The target is SoxZ, a thiosulfate oxidation carrier complex protein from Pleomorphomonadaceae.

Target sequence: MERPRLRLPERVRAGDVVPVRALLMHPMESGLRLGPDGGRVPRRIVYRIACSFEGEPLLVMDLEPGIAANPYVEFAFLARRSGTLTVVYTEDGGAETAVEAFIEVEA

Starting minibinder sequence: MLYVPKGGTKTVTLRFKAYRDVRVDLTFPVVDDDGNEEKREVTVDLAANSEKEVRLRLRVARRRR

Predicted starting complex, target first:
């Protein structure tokens, strides 16, 4: 699984809404596609995206087959203090990949 | 054996669980069984400790060869 990318502000004021863009380069193979020899290509999707801030959960998204390759998610949350945002992608079979970014919150 | 006629619809389900107030804005292409892409957008406002399910309906194109 390739490494995810995050984009978010480096610095905000306390109480600002922090926009986050998260992209993972991933085939998101549905399990319904036929390969050249007529056999089904095995399913391989990211089925969960979990976001946390300073170890505290923010948001969990569960995905099903049908989401296209290279899933792209934007979300926004309120930041009350400086800290590290962590986004974890979980694919079929339970493999995880994570990306983190620090945001400075000015009082 | 059940047949689903070509040209029907396909549903993709997304589930969200929020632990804090969040807004989620998803913009993504979805691909039907024929490989056609359809761009879909979903905006969801979630209160802390809430869950929401969103179903996206896709049109399945008739396959020709």
């Amino acid at each position: 699984m390739e490494r995810p990318r995050l984009r978010l502000p480096e610095r905000v004021r306390a109480g600002d809404v922090v926009p986050v863009r998260a992209l993972l380069m991933h085939p998101m193979e549905s399990g319904l596609r036929l390969g050249p020899d007529g056999g089904r290509v095995p399913r391989r999707i990211v089925y969960r995206i979990a976001c946390s801030f300073e170890g505290e959960p923010l948001l969990v998204m569960d995905l099903e087959p049908g989401i296209a390759a290279n899933p792209y998610v934007e979300f926004a949350f309120l930041a009350r203090r400086s800290g590290t945002l962590t986004v974890v992608y979980t694919e079929d079979g339970g493999a995880e990949t994570a990306v983190e970014a620090f945001i400075e919150v000015e009082a | 054996m059940l047949y689903v006629p070509k040209g029907g619809t396909k549903t993709v389900t997304l589930r969200f669980k929020a632990y804090r107030d969040v807004r989620v804005d998803l913009t993504f292409p979805v691909v039907d069984d024929d490989g056609n892409e359809e761009k879909r957008e979903v905006t969801v406002d979630l209160a802390a400790n809430s869950e929401k399910e969103v179903r996206l309906r896709l049109r399945v194109a008739r396959r020709r060869r």

Every structure described here, and every gain, loss or lack of change, is computed rather than measured.

The first variant of the binder is R20N/D25Y. Its Arg20 forms a salt bridge with target Glu56 and lies against target Leu58, while Asp25 makes a backbone hydrogen bond with target Glu74, bringing like charges together. The predicted effect is negative. No reliable pose emerges, so the cause is unclear, and the starting design remains the parent sequence.

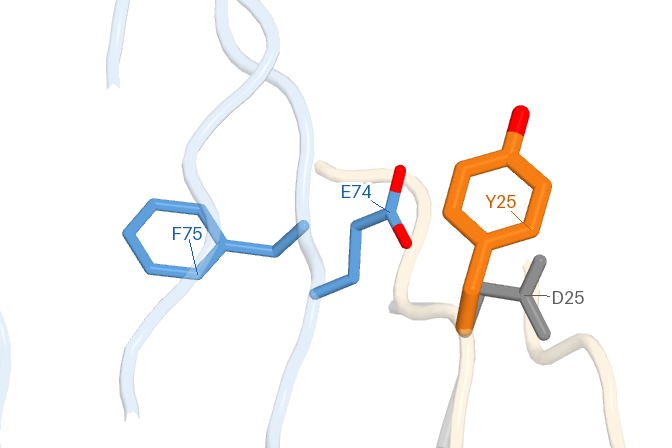
D25Y near target Glu74 and Phe75, with the old side chain gray, the new one orange and target residues blue. In every panel, a dashed line is a polar contact in that particular model; only those that persist from model to model count as bonds in the text.

K10R/A18N alters the binder's second strand, where Lys10 grazes target Leu32 and Ala18 grazes target Leu58 and Leu59. Here the predicted effect is negative. Arg10 settles against target Leu32, but the binder shifts, gaining a backbone bond to target Glu74 while losing one to Ala76 and the salt bridge to Glu56. Asn18 may fit poorly beside the leucines.

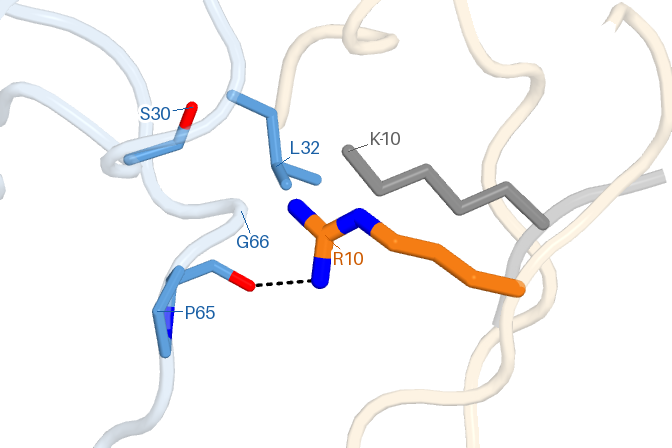
K10R with target Ser30, Leu32, Pro65 and Gly66.

A18D/V31I changes the same alanine along with Val31, which has no lasting contact with the target. The predicted effect is strongly negative, and the model cannot place the binder with confidence. A carboxylate beside the target's leucines could be costly to desolvate, though Ile31 cannot be excluded as a cause.

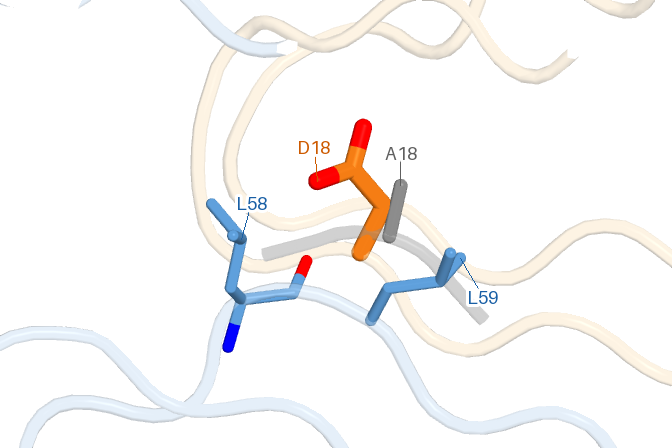
A18D beside target Leu58 and Leu59.

M1G/D25F replaces Met1, which makes no consistent contact, and Asp25, the acid facing target Glu74. The predicted effect is positive, and this variant becomes the parent sequence. Phe25 keeps the backbone bond and rests its ring against target Glu74, while Gly1 brushes target Gly66 and Ala69. Relief of charge repulsion is a plausible reason, although the edits are not separated and removing the acid was not enough in R20N/D25Y.

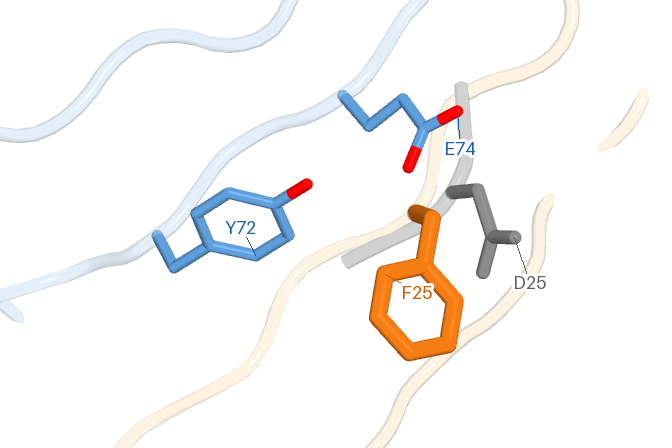
D25F with target Tyr72 and Glu74.

In F16I/F25Y, the outgoing rings are Phe16, against target Met61, and Phe25, against target Glu74. This pair has a negative predicted effect. Ile16 still meets target Met61 and Tyr25 also reaches target Phe75, but the backbone bonds from binder Thr13 to target Glu64 and from binder Thr27 to target Tyr72 disappear. Weaker strand pairing probably outweighs the added contacts.

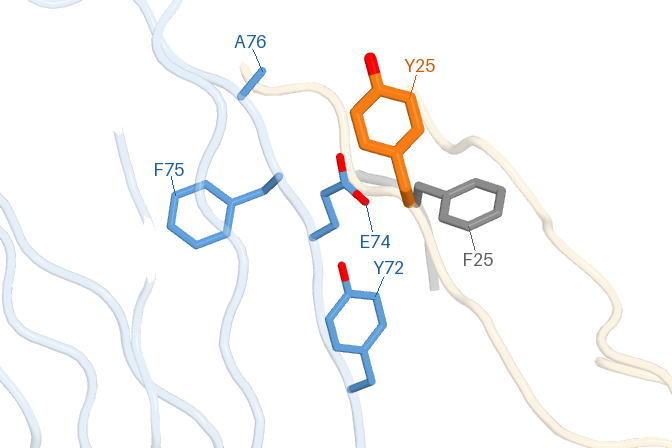
F25Y with target Tyr72, Glu74, Phe75 and Ala76.

Next comes K17F/A18S. Lys17 pairs through its backbone with target Val60, and Ala18 lightly touches target Leu58 and Leu59. The predicted effect is large and negative, with no dependable pose to inspect. Either a hydrophobic ring replacing lysine or a hydroxyl beside the leucines might be responsible.

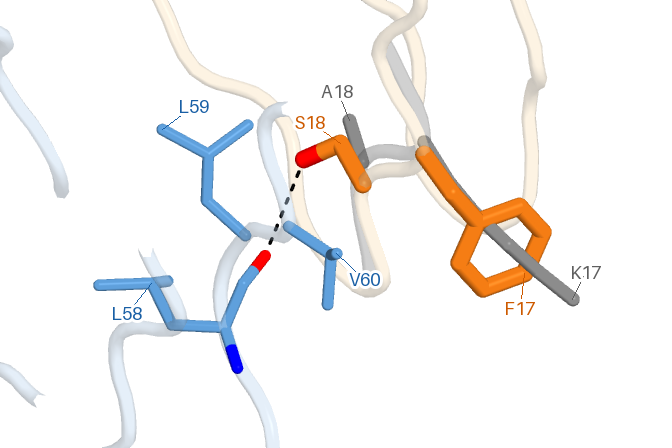
K17F and A18S near target Leu58, Leu59 and Val60.

Y19S/R23K/F25Y edits three interface residues. Tyr19, in a loop, covers target Pro57 and Leu58 and bonds to the latter's backbone; Arg23 and Phe25 pair with target Ala76 and Glu74. Together the edits have a strongly negative predicted effect. The binder's placement becomes uncertain. Serine cannot cover the nonpolar surface that tyrosine does, making it a suspect, though the other edits may contribute.

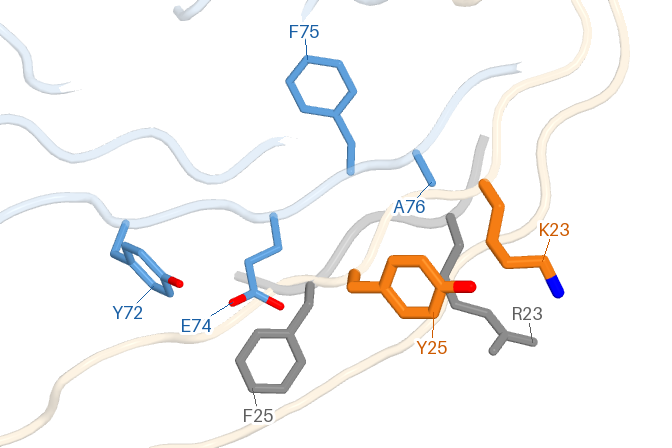
F25Y and R23K with target Tyr72, Glu74, Phe75 and Ala76.

F16Q/K17L/P29F replaces the binder residues that meet target Met61, Val60 and Ala69, respectively. The predicted effect is heavily negative, and no trustworthy complex forms. Glutamine brings a polar group to a hydrophobic contact, and losing proline frees the backbone, but neither explanation can be singled out.

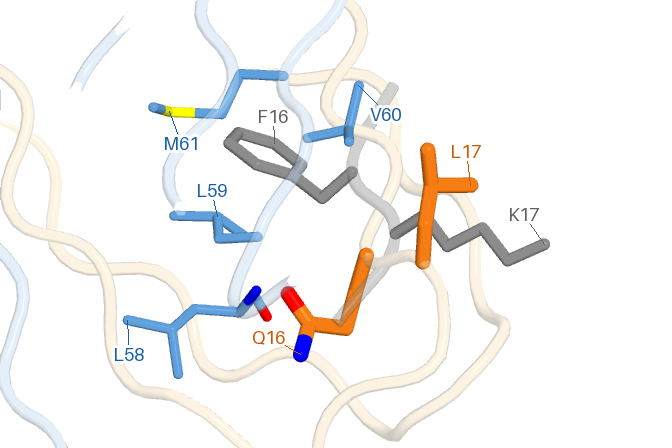
K17L and F16Q, laid onto the parent sequence's pose, near target Leu58, Leu59, Val60 and Met61.

G1Q/F25R/F28Y changes Gly1, lightly touching target Gly66 and Ala69; Phe25, against target Glu74; and Phe28, which currently has no stable contact. The predicted effect is neutral, and the parent sequence stays. Gln1 and Tyr28 make no persistent contacts, while Arg25 keeps both the backbone bond and the packing with target Glu74. Position 25 therefore seems not to require a ring.

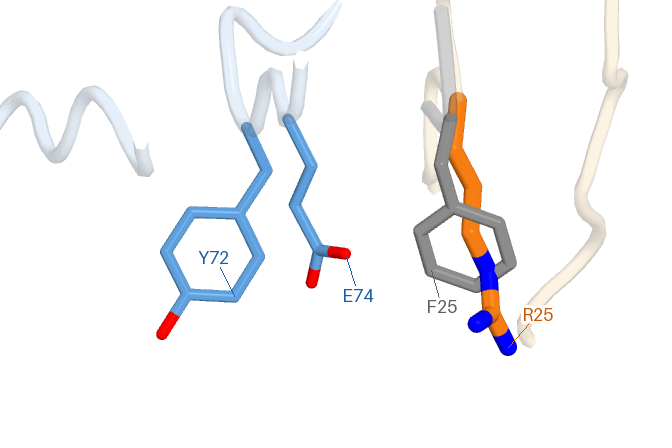
F25R with target Tyr72 and Glu74.

In F16I/F25W/L26F, the original side chains lie against target Met61, Glu74 and Val73, respectively. The predicted effect comes out negative. Those contacts survive, and Phe26 also reaches target Met61, yet the backbone bonds to target Glu64 and Tyr72 are lost. The same losses accompanied F16I/F25Y, suggesting that isoleucine at 16 or a bigger ring at 25 disturbs the pairing.

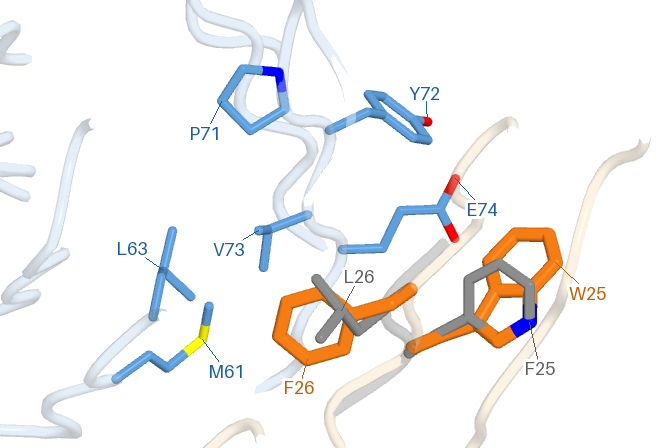
F25W and L26F with target Met61, Leu63, Pro71, Tyr72, Val73 and Glu74.

R23M/V24M acts on the binder's third strand, where Arg23 bonds to the backbone of target Ala76 and Val24 contacts target Leu59. A negative effect is predicted. Met23 keeps its backbone bond and Met24 extends to target Met61 and Phe75, but the bonds to target Glu64 and Tyr72 again vanish. A longer side chain between the two proteins may push their strands out of alignment.

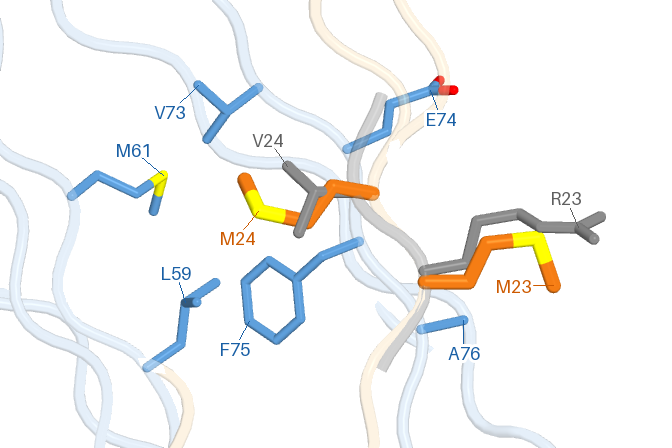
V24M and R23M with target Leu59, Met61, Val73, Glu74, Phe75 and Ala76.

F16Y/P29A modifies the ring touching target Met61 and the proline touching target Ala69. The predicted effect is sharply negative, leaving no credible pose. As with F16Q/K17L/P29F, positions 16 and 29 change together, so this variant alone cannot distinguish the added hydroxyl from the missing proline.

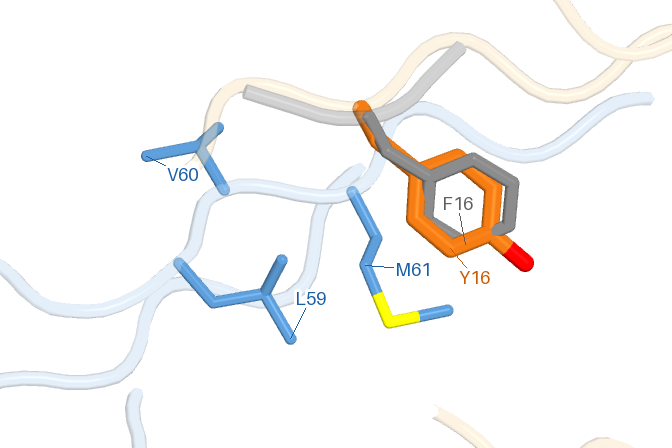
F16Y near target Leu59, Val60 and Met61.

F16Y/Y19W/L26M replaces Phe16 at target Met61, Tyr19 at target Pro57 and Leu58, and Leu26 at target Val73. The predicted effect is essentially nil, so none of these edits is kept. The old contacts persist and Trp19 spreads onto target Leu59 and Val60, but the backbone bond to target Glu64 is lost, so gains and losses may cancel. Since Tyr16 is tolerated here, the lost proline becomes the likelier problem in F16Y/P29A.

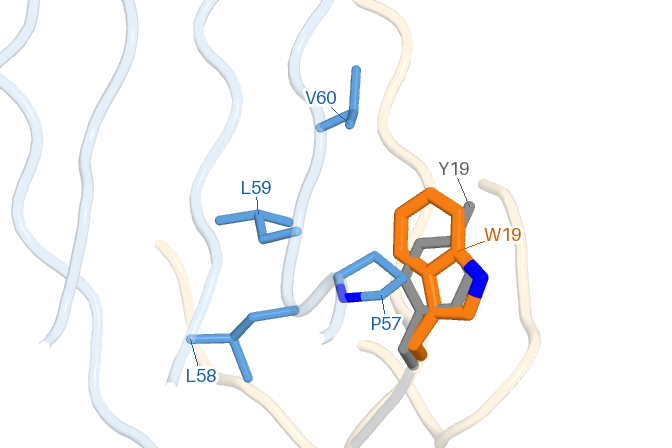
Y19W with target Pro57, Leu58, Leu59 and Val60.

R20Q/V22L changes loop residue Arg20, with its salt bridge to target Glu56 and contact with Leu58, and Val22, which only skims target Leu59, Ala76 and Phe77. For this pair the predicted effect is positive, and both edits enter the parent sequence. Gln20 lies against target Leu58 and Leu78 and hydrogen-bonds to the Leu78 backbone, while Leu22 nestles against target Leu59 and Phe77. Together these apparently outweigh losing the salt bridge and binder Arg23's bond to target Ala76. The shorter asparagine tried earlier at position 20 might not reach as far.

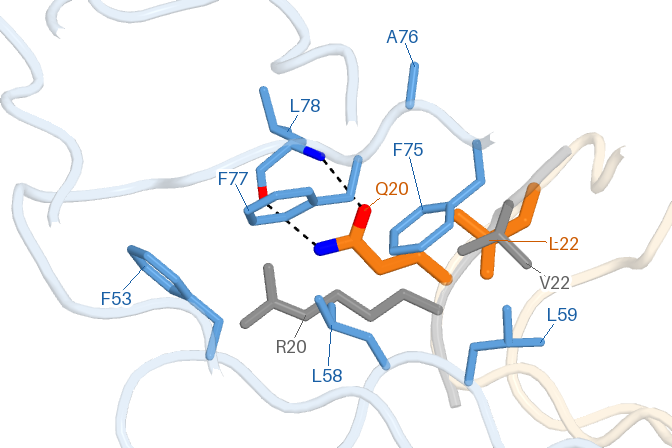
R20Q and V22L with target Phe53, Leu58, Leu59, Phe75, Ala76, Phe77 and Leu78.

K17R/E38Q/L58I alters Lys17, paired with target Val60, and the binder's own Glu38 and Leu58, neither in regular contact with the target. The predicted effect is positive, making this the new parent sequence. Arg17 keeps the same backbone bond, and Gln38 and Ile58 stay out of the interface. The contacts do not explain the gain.

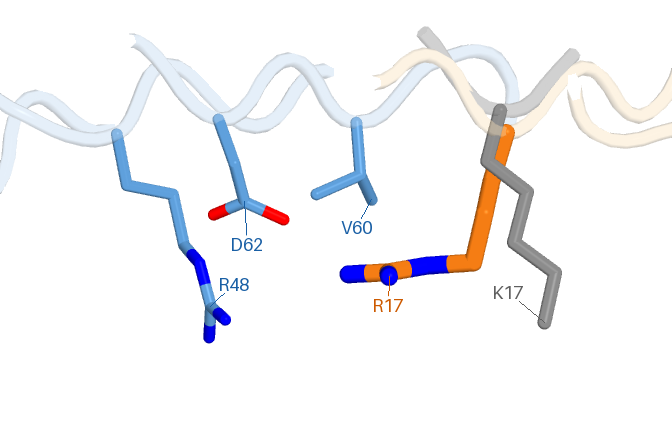
K17R with target Arg48, Val60 and Asp62.

V12F/A18V enlarges Val12, now against target Pro65, and Ala18, which just reaches target Leu58. Its predicted effect is strongly negative. Phe12 contacts target Ile67 instead, while binder Phe28 loses that residue and binder Pro29 loses target Asn70. Val18 still only grazes the target's leucines. The new ring may displace the end of the binder's third strand, although position 18 could also matter.

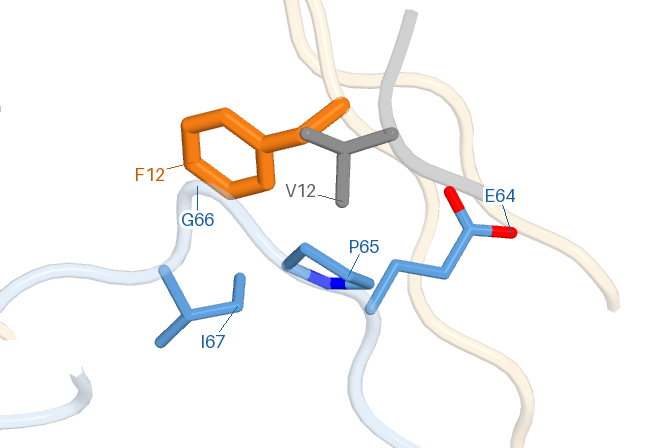
V12F with target Glu64, Pro65, Gly66 and Ile67.

L14K/Q20W/F25W replaces Leu14 at target Leu63, Gln20 at target Leu58 and Leu78, and Phe25 at target Glu74. The predicted effect is large and negative. Lys14 makes only glancing contacts with target Asp62, Leu63 and Ile67. Trp20 reaches target Phe53, Phe77 and Arg80, and Trp25 reaches target Phe75 and Ala76, but the hydrogen bonds to target Leu78 and Tyr72 are gone. The extra aromatic surface probably cannot repay these losses and a charge placed at a hydrophobic site.

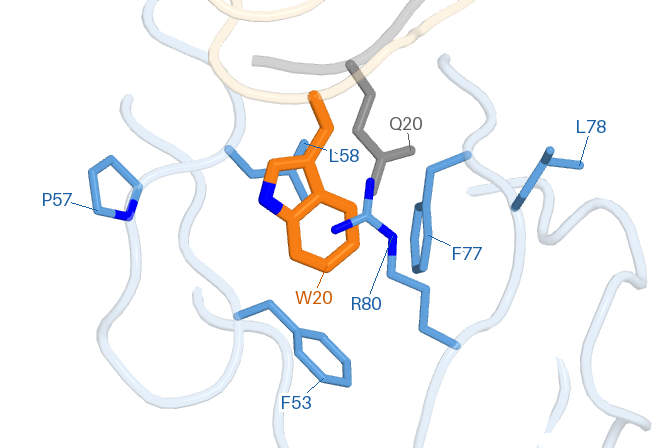
Q20W with target Phe53, Pro57, Leu58, Phe77, Leu78 and Arg80.

The best design overall is the K17R/E38Q/L58I variant, which also carries M1G/D25F and R20Q/V22L. It is predicted to be far better than the starting design, with a confidently modelled interface.

Final sequence: GLYVPKGGTKTVTLRFRAYQDLRVFLTFPVVDDDGNEQKREVTVDLAANSEKEVRLRIRVARRRR

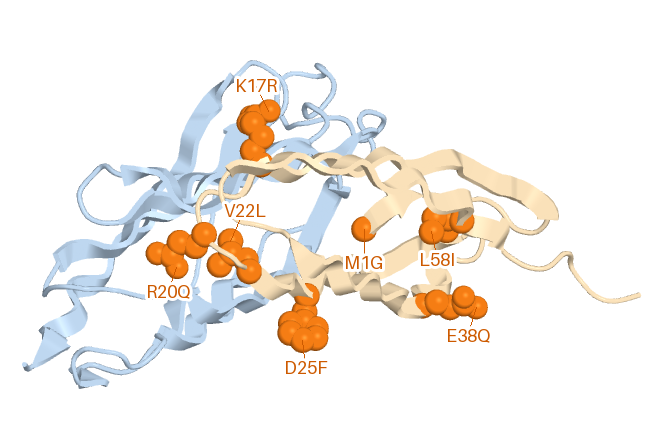
The final complex, with the target pale blue, the binder pale orange and side chains that differ from the start as orange spheres.

For this target, the predictions favor a binder that pairs with two strand edges. Binder Thr13, Arg15, Arg17 and Tyr19 bond to the backbone of target Glu64, Asp62, Val60 and Leu58, while binder Phe25 and Thr27 pair with target Glu74 and Tyr72. Hydrophobic side chains of modest to medium size support this pairing: binder Val12 at target Pro65, Leu14 at Leu63, Phe16 at Met61, Leu22 at Leu59 and Phe77, and Val24 at Leu59. At one end, the predictions favor an aromatic residue at binder position 19 and a glutamine at 20 that reaches the backbone of target Leu78. At the other, binder Phe28, Pro29 and Val31 meet target Ile67, Asn70 and Met28. Position 25 appears to suit phenylalanine or arginine better than an acid, and position 17 a long basic side chain.

Because edits always came in groups, the warnings are inferences too. The predictions argue against replacing binder Ala18 or Pro29, putting polar groups in place of Leu14 or Phe16, shrinking Tyr19, and adding bulk at 12, 24 or 25. Above all, they disfavor extra side-chain contact bought at the cost of the backbone pairing with target Glu64 and Tyr72.